User: My target is the ribonuclease P protein component from Scrofimicrobium canadense: MLSRLNRMVDGQDFGRSMRCGVKCGNGLLTIAIAVPDEGAAISVSPLVGFTISKREIPLAVDRNRVKRRLRHLMRERLDRLPSGSKVVVLARSRASSASYTCLAKAVDELLGRAIEKLGDK

The starting design is a 68-residue minibinder: GPEESLRELREAKENAIEKNDDGAEEAMEETAYRVLREHPELVKEVNAIVGEGSKVFDRNWAEWLAAQ

The two are predicted to dock like this:
């Protein structure tokens, strides 16, 4: 049990979400959501990961602050995520200078678009 | 000077690790921004002290919440 949860934070899980998930982006963020296959009827908590590029955001303090802010925003929105889903939030360079309110609006917009895509298809 | 500024940042980082709360983390970040304003040449040293946090992508929010 614990080892499966630790595996899900590995780059393999992030790579799969970015390749195979529904993706929505704007000037601040990209959000990718992958849901489990139809045959895996498992009621499990969603997984959320964050990727912040050193090339786009060179200061570690900026990357840490953006990640903390996005973590708080996603924590409050976990109930909107499909069961068993794997979610990756990619921060663009402009995310480091955005206000918390702008980040929240971006998260809400992108989650709504991504979830609608999952529900429509 | 630069040595004292880096010492202050190291102390703020250690405090943030020990307390593990948003307030201590914000105080460490404020110290890091101040050091960079006063000594812009210390970017690499400041980055090294602040660190990346986890090099692995963040983990399961449910697991993280249970640990809190």
């Amino acid at each position: 049990m614990l080892s499966r949860l630790n595996r899900m934070v590995d780059g393999q899980d992030f790579g799969r979400s970015m390749r195979c998930g529904v993706k929505c982006g704007n000037g601040l963020l990209t959000i990718a959501i992958a849901v489990p296959d139809e045959g895996a009827a498992i009621s499990v908590s969603p997984l959320v990961g964050f990727t912040i590029s050193k090339r786009e955001i060179p200061l570690a303090v900026d990357r840490n602050r953006v990640k903390r802010r996005l973590r708080h925003l996603m924590r409050e929105r976990l109930d909107r995520l499909p069961s068993g889903s794997k979610v990756v939030v990619l921060a663009r360079s402009r995310a480091s200078s955005a206000s918390y309110t702008c980040l929240a609006k971006a998260v809400d917009e992108l989650l709504g678009r991504a979830i609608e895509k999952l529900g429509d298809k | 000077g630069p040595e004292e500024s880096l010492r202050e940042l190291r102390e703020a980082k250690e405090n943030a690790i020990e307390k593990n709360d948003d307030g201590a983390e914000e105080a460490m970040e404020e110290t890091a921004y101040r050091v960079l304003r006063e000594h812009p040449e210390l970017v690499k040293e400041v980055n090294a002290i602040v660190g990346e946090g986890s090099k692995v992508f963040d983990r399961n929010w449910a697991e993280w919440l249970a640990a809190q």

How does it sit on the target?

Advisor: It has three helices, and the predictions give it no reliable placement on the target. All structures and binding outcomes discussed here come from computation rather than experiment.

User: The first trial is Y33E, in the binder's second helix. True or false: it would boost affinity.

Advisor: With the binder unplaced, Tyr33 has no assignable partners. False; predicted affinity goes down. Trading the aromatic ring for a negative charge leaves the placement uncertain, so contacts cannot explain the loss. The starting design remains the template, the best design so far.

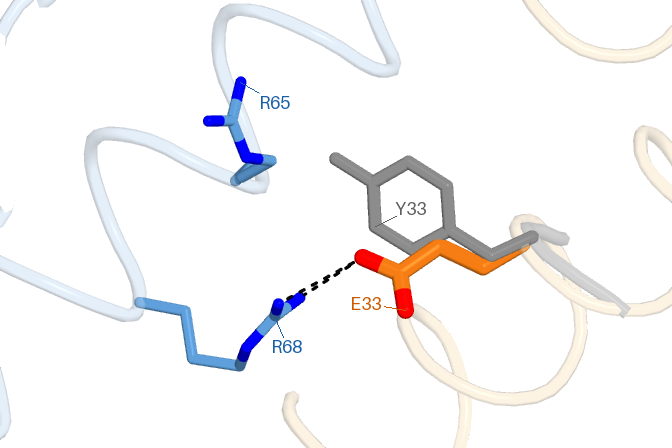
Y33E is overlaid near target Arg65 and Arg68, with the old side chain gray, the new one orange and target residues blue. Each close-up shows one of several predicted models, with close polar atoms joined by dashes; some don't hold up in repeat predictions, and the text doesn't count them.

User: After E26S in the second helix and E63Y in the third, does binding go down?

Advisor: Neither glutamate has a known contact. Yes, predicted binding goes down. The binder loses two negative charges and still finds no definite site, and the mutations' effects cannot be separated.

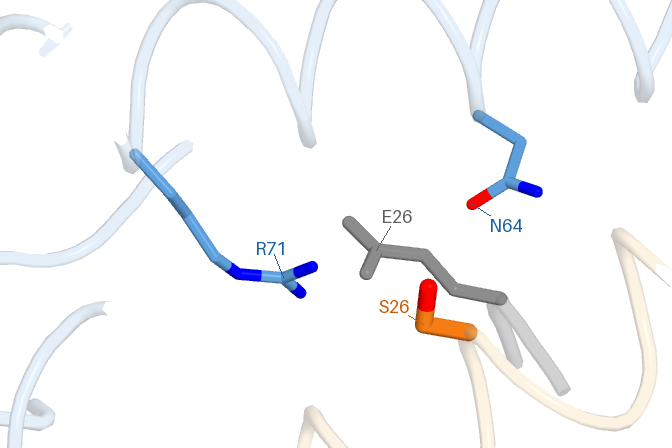
E26S is overlaid near target Asn64 and Arg71.

User: How would you characterise the impact of N47L, in the third helix, on the bound state?

Advisor: What Asn47 touches in this template is unclear. The modelled bound state is destabilised. Leucine lacks the amide's hydrogen-bonding groups, but with neither version placed, no particular lost bond can be blamed.

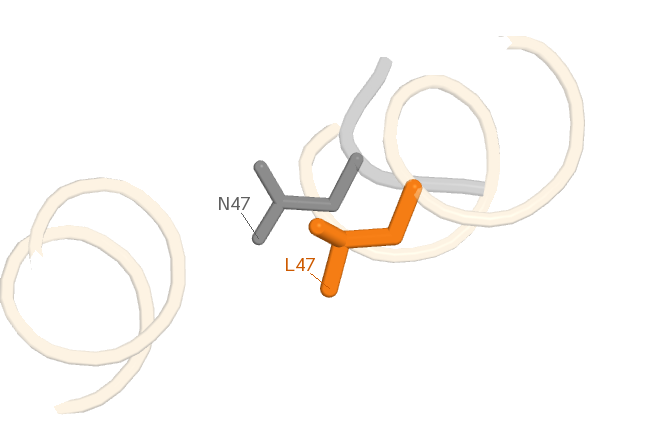
N47L is overlaid, with no target residue close enough to draw.

User: True or false: E29D in the second helix, together with N60Y in the third, would raise affinity.

Advisor: Neither Glu29 nor Asn60 has an established partner. False; predicted affinity falls. The shorter acid and added ring leave the pose unresolved, and either could be responsible.

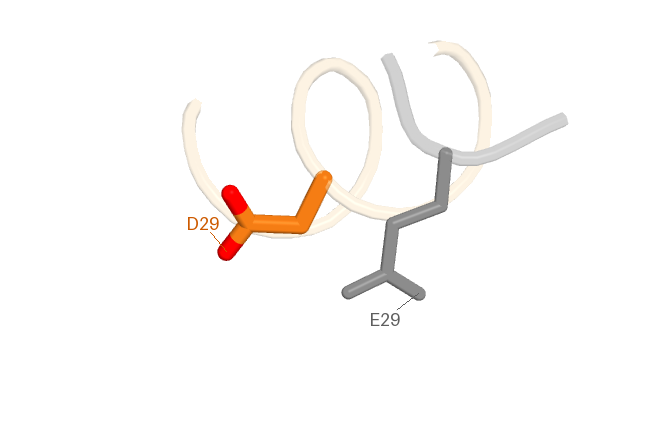
E29D is overlaid, with no target residue in drawing range.

User: Does binding drop after W61F, in the third helix?

Advisor: Trp61 has no dependable contacts in this template. Yes, it is predicted to drop. Phenylalanine is smaller and lacks the indole's hydrogen-bond donor, though without a settled pose either explanation is a guess.

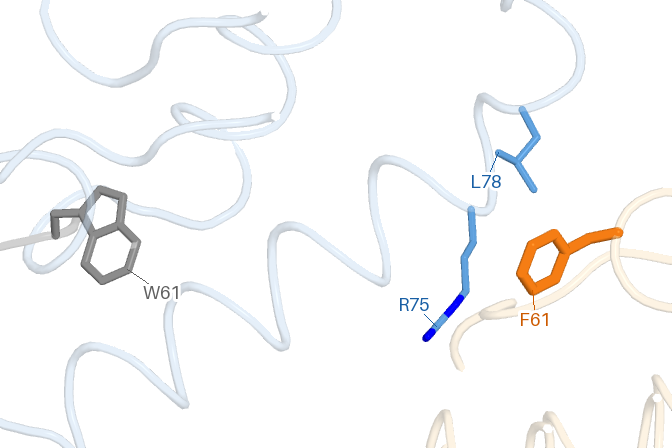
W61F is overlaid near target Arg75 and Leu78.

User: What happens to the bound state if W61F comes with S54D, in the same helix?

Advisor: The partners of Ser54 are as uncertain as those of Trp61. The computed bound state is less stable than the template's. The added acid does not rescue the phenylalanine variant, which remains unplaced.

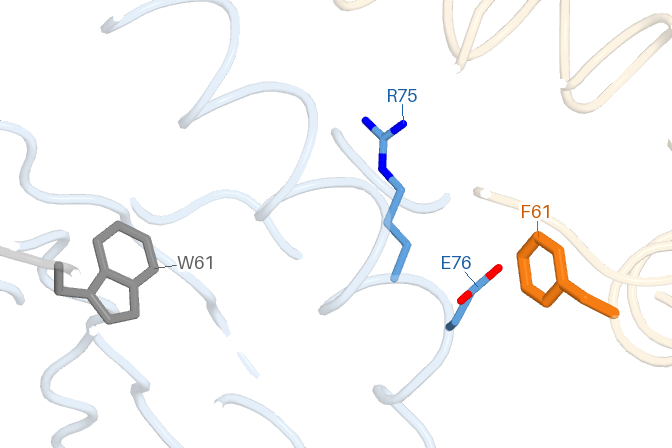
W61F is overlaid near target Arg75 and Glu76.

User: True or false: E26W, in the second helix, would strengthen binding.

Advisor: Glu26 still has no identifiable partner. False; binding is expected to weaken. The large aromatic group brings no trustworthy pose, so the cause stays open.

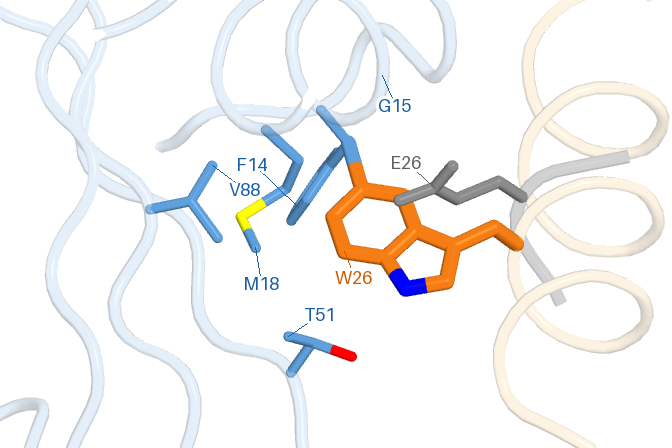
E26W is overlaid near target Phe14, Gly15, Met18, Thr51 and Val88.

User: Does E29Y, one turn further along, lower binding?

Advisor: No contacts can be assigned to Glu29 in this template. Yes, predicted binding is lower. The tyrosine variant is also unplaced, offering no structural explanation. The starting design is still the template.

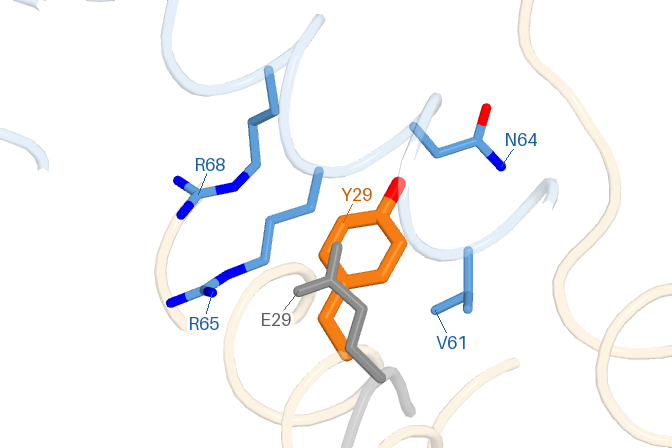
E29Y is shown with target Val61, Asn64, Arg65 and Arg68.

User: How does A66K, in the third helix, affect the bound state?

Advisor: Ala66 has no defined target neighbours. The modelled bound state is stabilised, and the binder now takes a definite pose. Lys66 makes no lasting target contact, so its effect may be indirect, perhaps through overall charge or a favourable positive charge near the helix's C-terminal end. A66K enters the template.

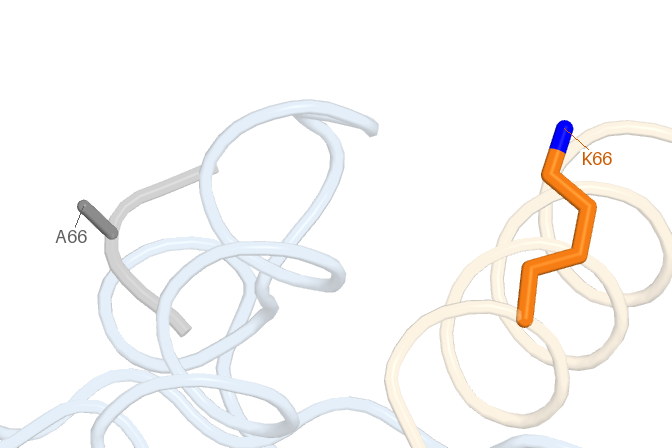
A66K is overlaid, with no target residue near enough to show.

User: True or false: K13M in the first helix, with N20P in the following loop, would boost affinity.

Advisor: Neither Lys13 nor Asn20 touches the target consistently. True, predicted affinity goes up greatly. Met13 and Pro20 make no persistent contact either, but the pose shifts. Binder Glu25 gains a salt bridge to target Arg71, while binder Asn47 loses a hydrogen bond to the backbone of target Pro58. Proline might stiffen the loop and position the second helix, but neither mutation is tested alone. Both are carried forward.

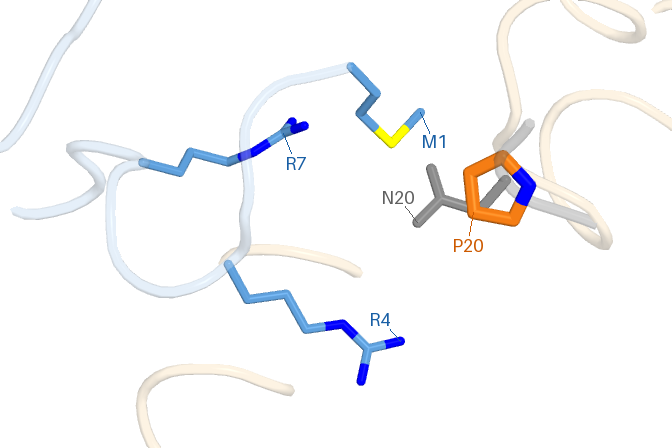
N20P is shown with target Met1, Arg4 and Arg7.

User: After D58Q, in the third helix, does binding go down?

Advisor: Asp58 forms a salt bridge with target Lys67. Yes, predicted binding falls sharply, and the binder loses its reliable placement. Glutamine can hydrogen-bond but is neutral, which suggests that the charge pairing helps anchor this helix. Asp58 stays.

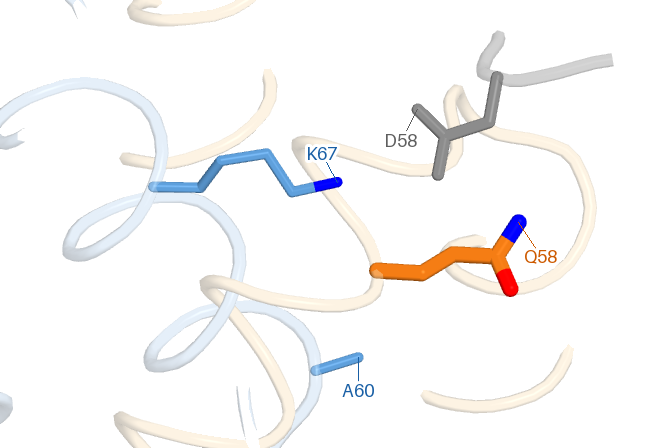
D58Q is laid onto the template's pose beside target Ala60 and Lys67.

User: How would you describe the effect of M28S, in the second helix, on the bound state?

Advisor: Met28 only grazes target Asn64. The computed bound state is destabilised. Ser28 keeps no regular target contact, and binder Glu29 loses its hydrogen bond to that same asparagine. Methionine may support its neighbour through bulk or its stronger helix preference. The template keeps Met28.

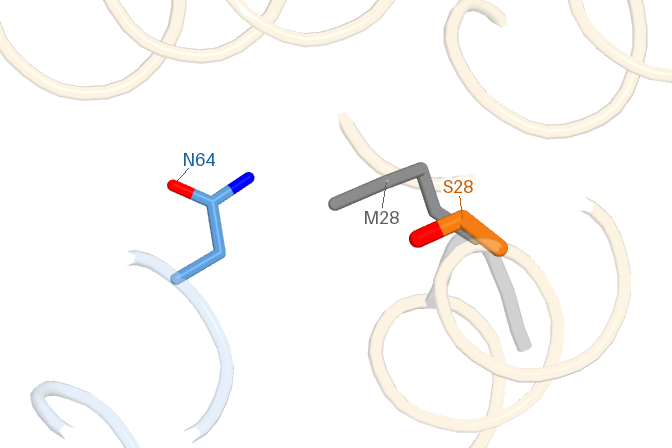
M28S is shown with target Asn64.

User: True or false: E29L, next door, would improve affinity.

Advisor: In this template, Glu29 lies against target Val61, Arg65 and Arg68, with a hydrogen bond to Asn64 and a salt bridge to Arg68. False; predicted affinity drops steeply, and no dependable pose remains. Leucine can make neither polar interaction, so it probably suits this arginine-rich patch poorly. Glu29 is retained.

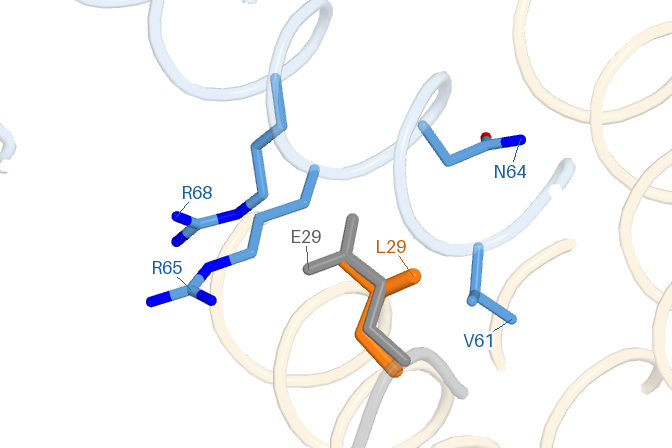
E29L is shown with target Val61, Asn64, Arg65 and Arg68.

User: Does binding decrease with Y33R, in the second helix?

Advisor: Tyr33 now rests against target Val61 and Arg65 and hydrogen-bonds to Asp62. No, predicted binding goes up instead. Arg33 keeps the Val61 contact and forms a salt bridge with Asp62, which plausibly outweighs having the positive Arg65 nearby.

Elsewhere, binder Asn47 regains its bond to the backbone of target Pro58, and binder Leu65 meets target Leu47. Packing is lost between binder Asn47 and target Leu59, and between binder Val50 and target Val61. Y33R joins the template.

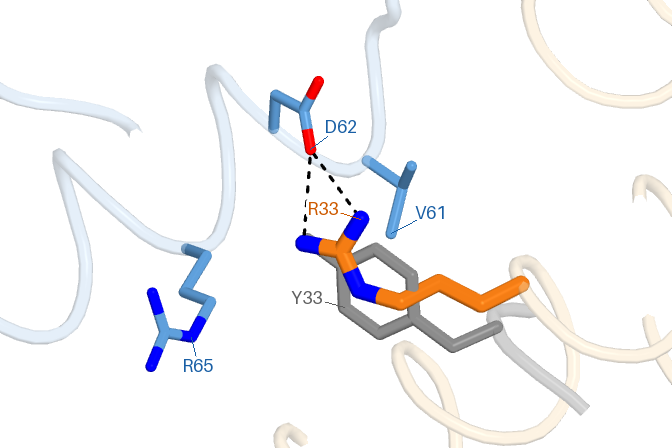
Y33R is shown with target Val61, Asp62 and Arg65.

User: What is the impact on the bound state of E25D in the second helix plus N47L in the third?

Advisor: Glu25 hydrogen-bonds to target Asn64, leans on Arg68 and pairs with Arg71. Binder Asn47 sits against target Ala60 and hydrogen-bonds to the backbones of Pro58 and Ala60. The modelled bound state is strongly destabilised, and the pose becomes uncertain. Aspartate may be too short to reach, and leucine's side chain cannot hydrogen-bond, but their shares of the loss are unknown. Neither is kept.

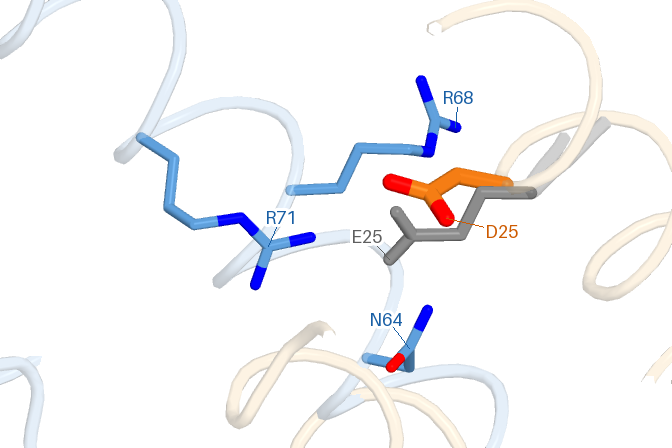
E25D is laid onto the template's pose beside target Asn64, Arg68 and Arg71.

User: After F57Y, in the third helix, does binding weaken?

Advisor: Phe57 presses against target Asn64. Yes, predicted binding weakens greatly. The binder shifts, leaving Tyr57 just brushing target Met1, Arg7 and Arg71. Binder Asp22 and Leu36 lose their packing against target Arg68 and Leu59 respectively, and binder Glu25 loses its hydrogen bond to target Asn64.

Binder Asn47 and Trp61 gain contacts with target Leu59 and Arg4 respectively, but binder Lys55 approaches the like-charged target Lys54. The added hydroxyl probably does not fit where the plain ring sits. Phe57 stays.

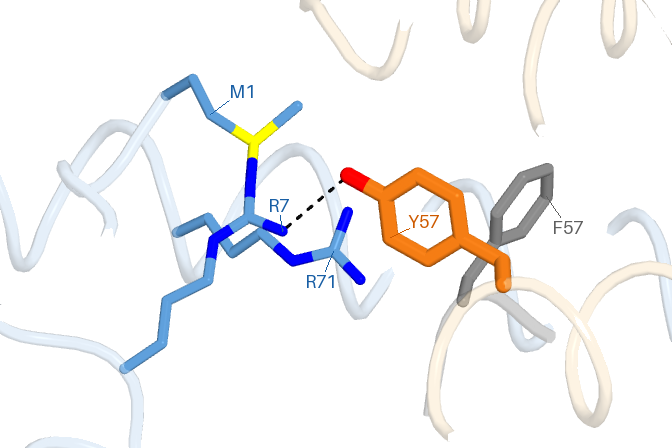
F57Y is overlaid near target Met1, Arg7 and Arg71.

User: Which design comes out best overall?

Advisor: The one carrying K13M, N20P, Y33R and A66K. Its interface is modelled with confidence, and it is predicted to bind far better than the start: GPEESLRELREAMENAIEKPDDGAEEAMEETARRVLREHPELVKEVNAIVGEGSKVFDRNWAEWLKAQ

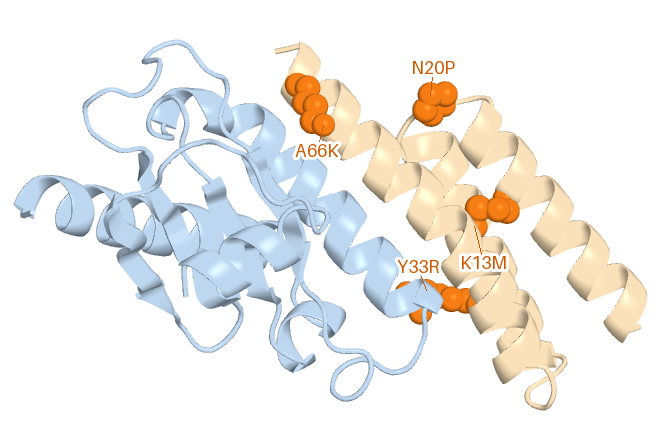
The final complex has the target in pale blue and the binder in pale orange, with side chains that differ from the start as orange spheres.

User: What does this target want from a binder?

Advisor: The predictions favour acids facing the target's basic helix: binder Glu25 for Arg71, Glu29 for Arg68 and Asp58 for Lys67. The single mutations E29L and D58Q give the clearest support. Charge matching is local, however, since binder position 33 does better with arginine, opposite target Asp62.

Nonpolar packing complements those charges. Binder Trp61, Trp64 and Leu65 together cover a target patch that includes Leu47, Val48, Phe50, Met74 and Leu78, while binder Ala32 and Leu36 meet target Val61 and Leu59. Binder Asn47 and Trp61 also hydrogen-bond to the target backbone. These roles rest mainly on the modelled structure. Around target Asn64, the favoured arrangement is the plain ring of binder Phe57 with hydrogen bonds from Glu25, Glu29 and Ser54.

The predictions also favour keeping binder Lys66 and the Met13 and Pro20 pair, although none holds the target directly. They argue against neutralising the acids at binder positions 29 and 58, shortening Glu25 while making Asn47 nonpolar, shrinking Met28 to serine, or adding a hydroxyl to Phe57.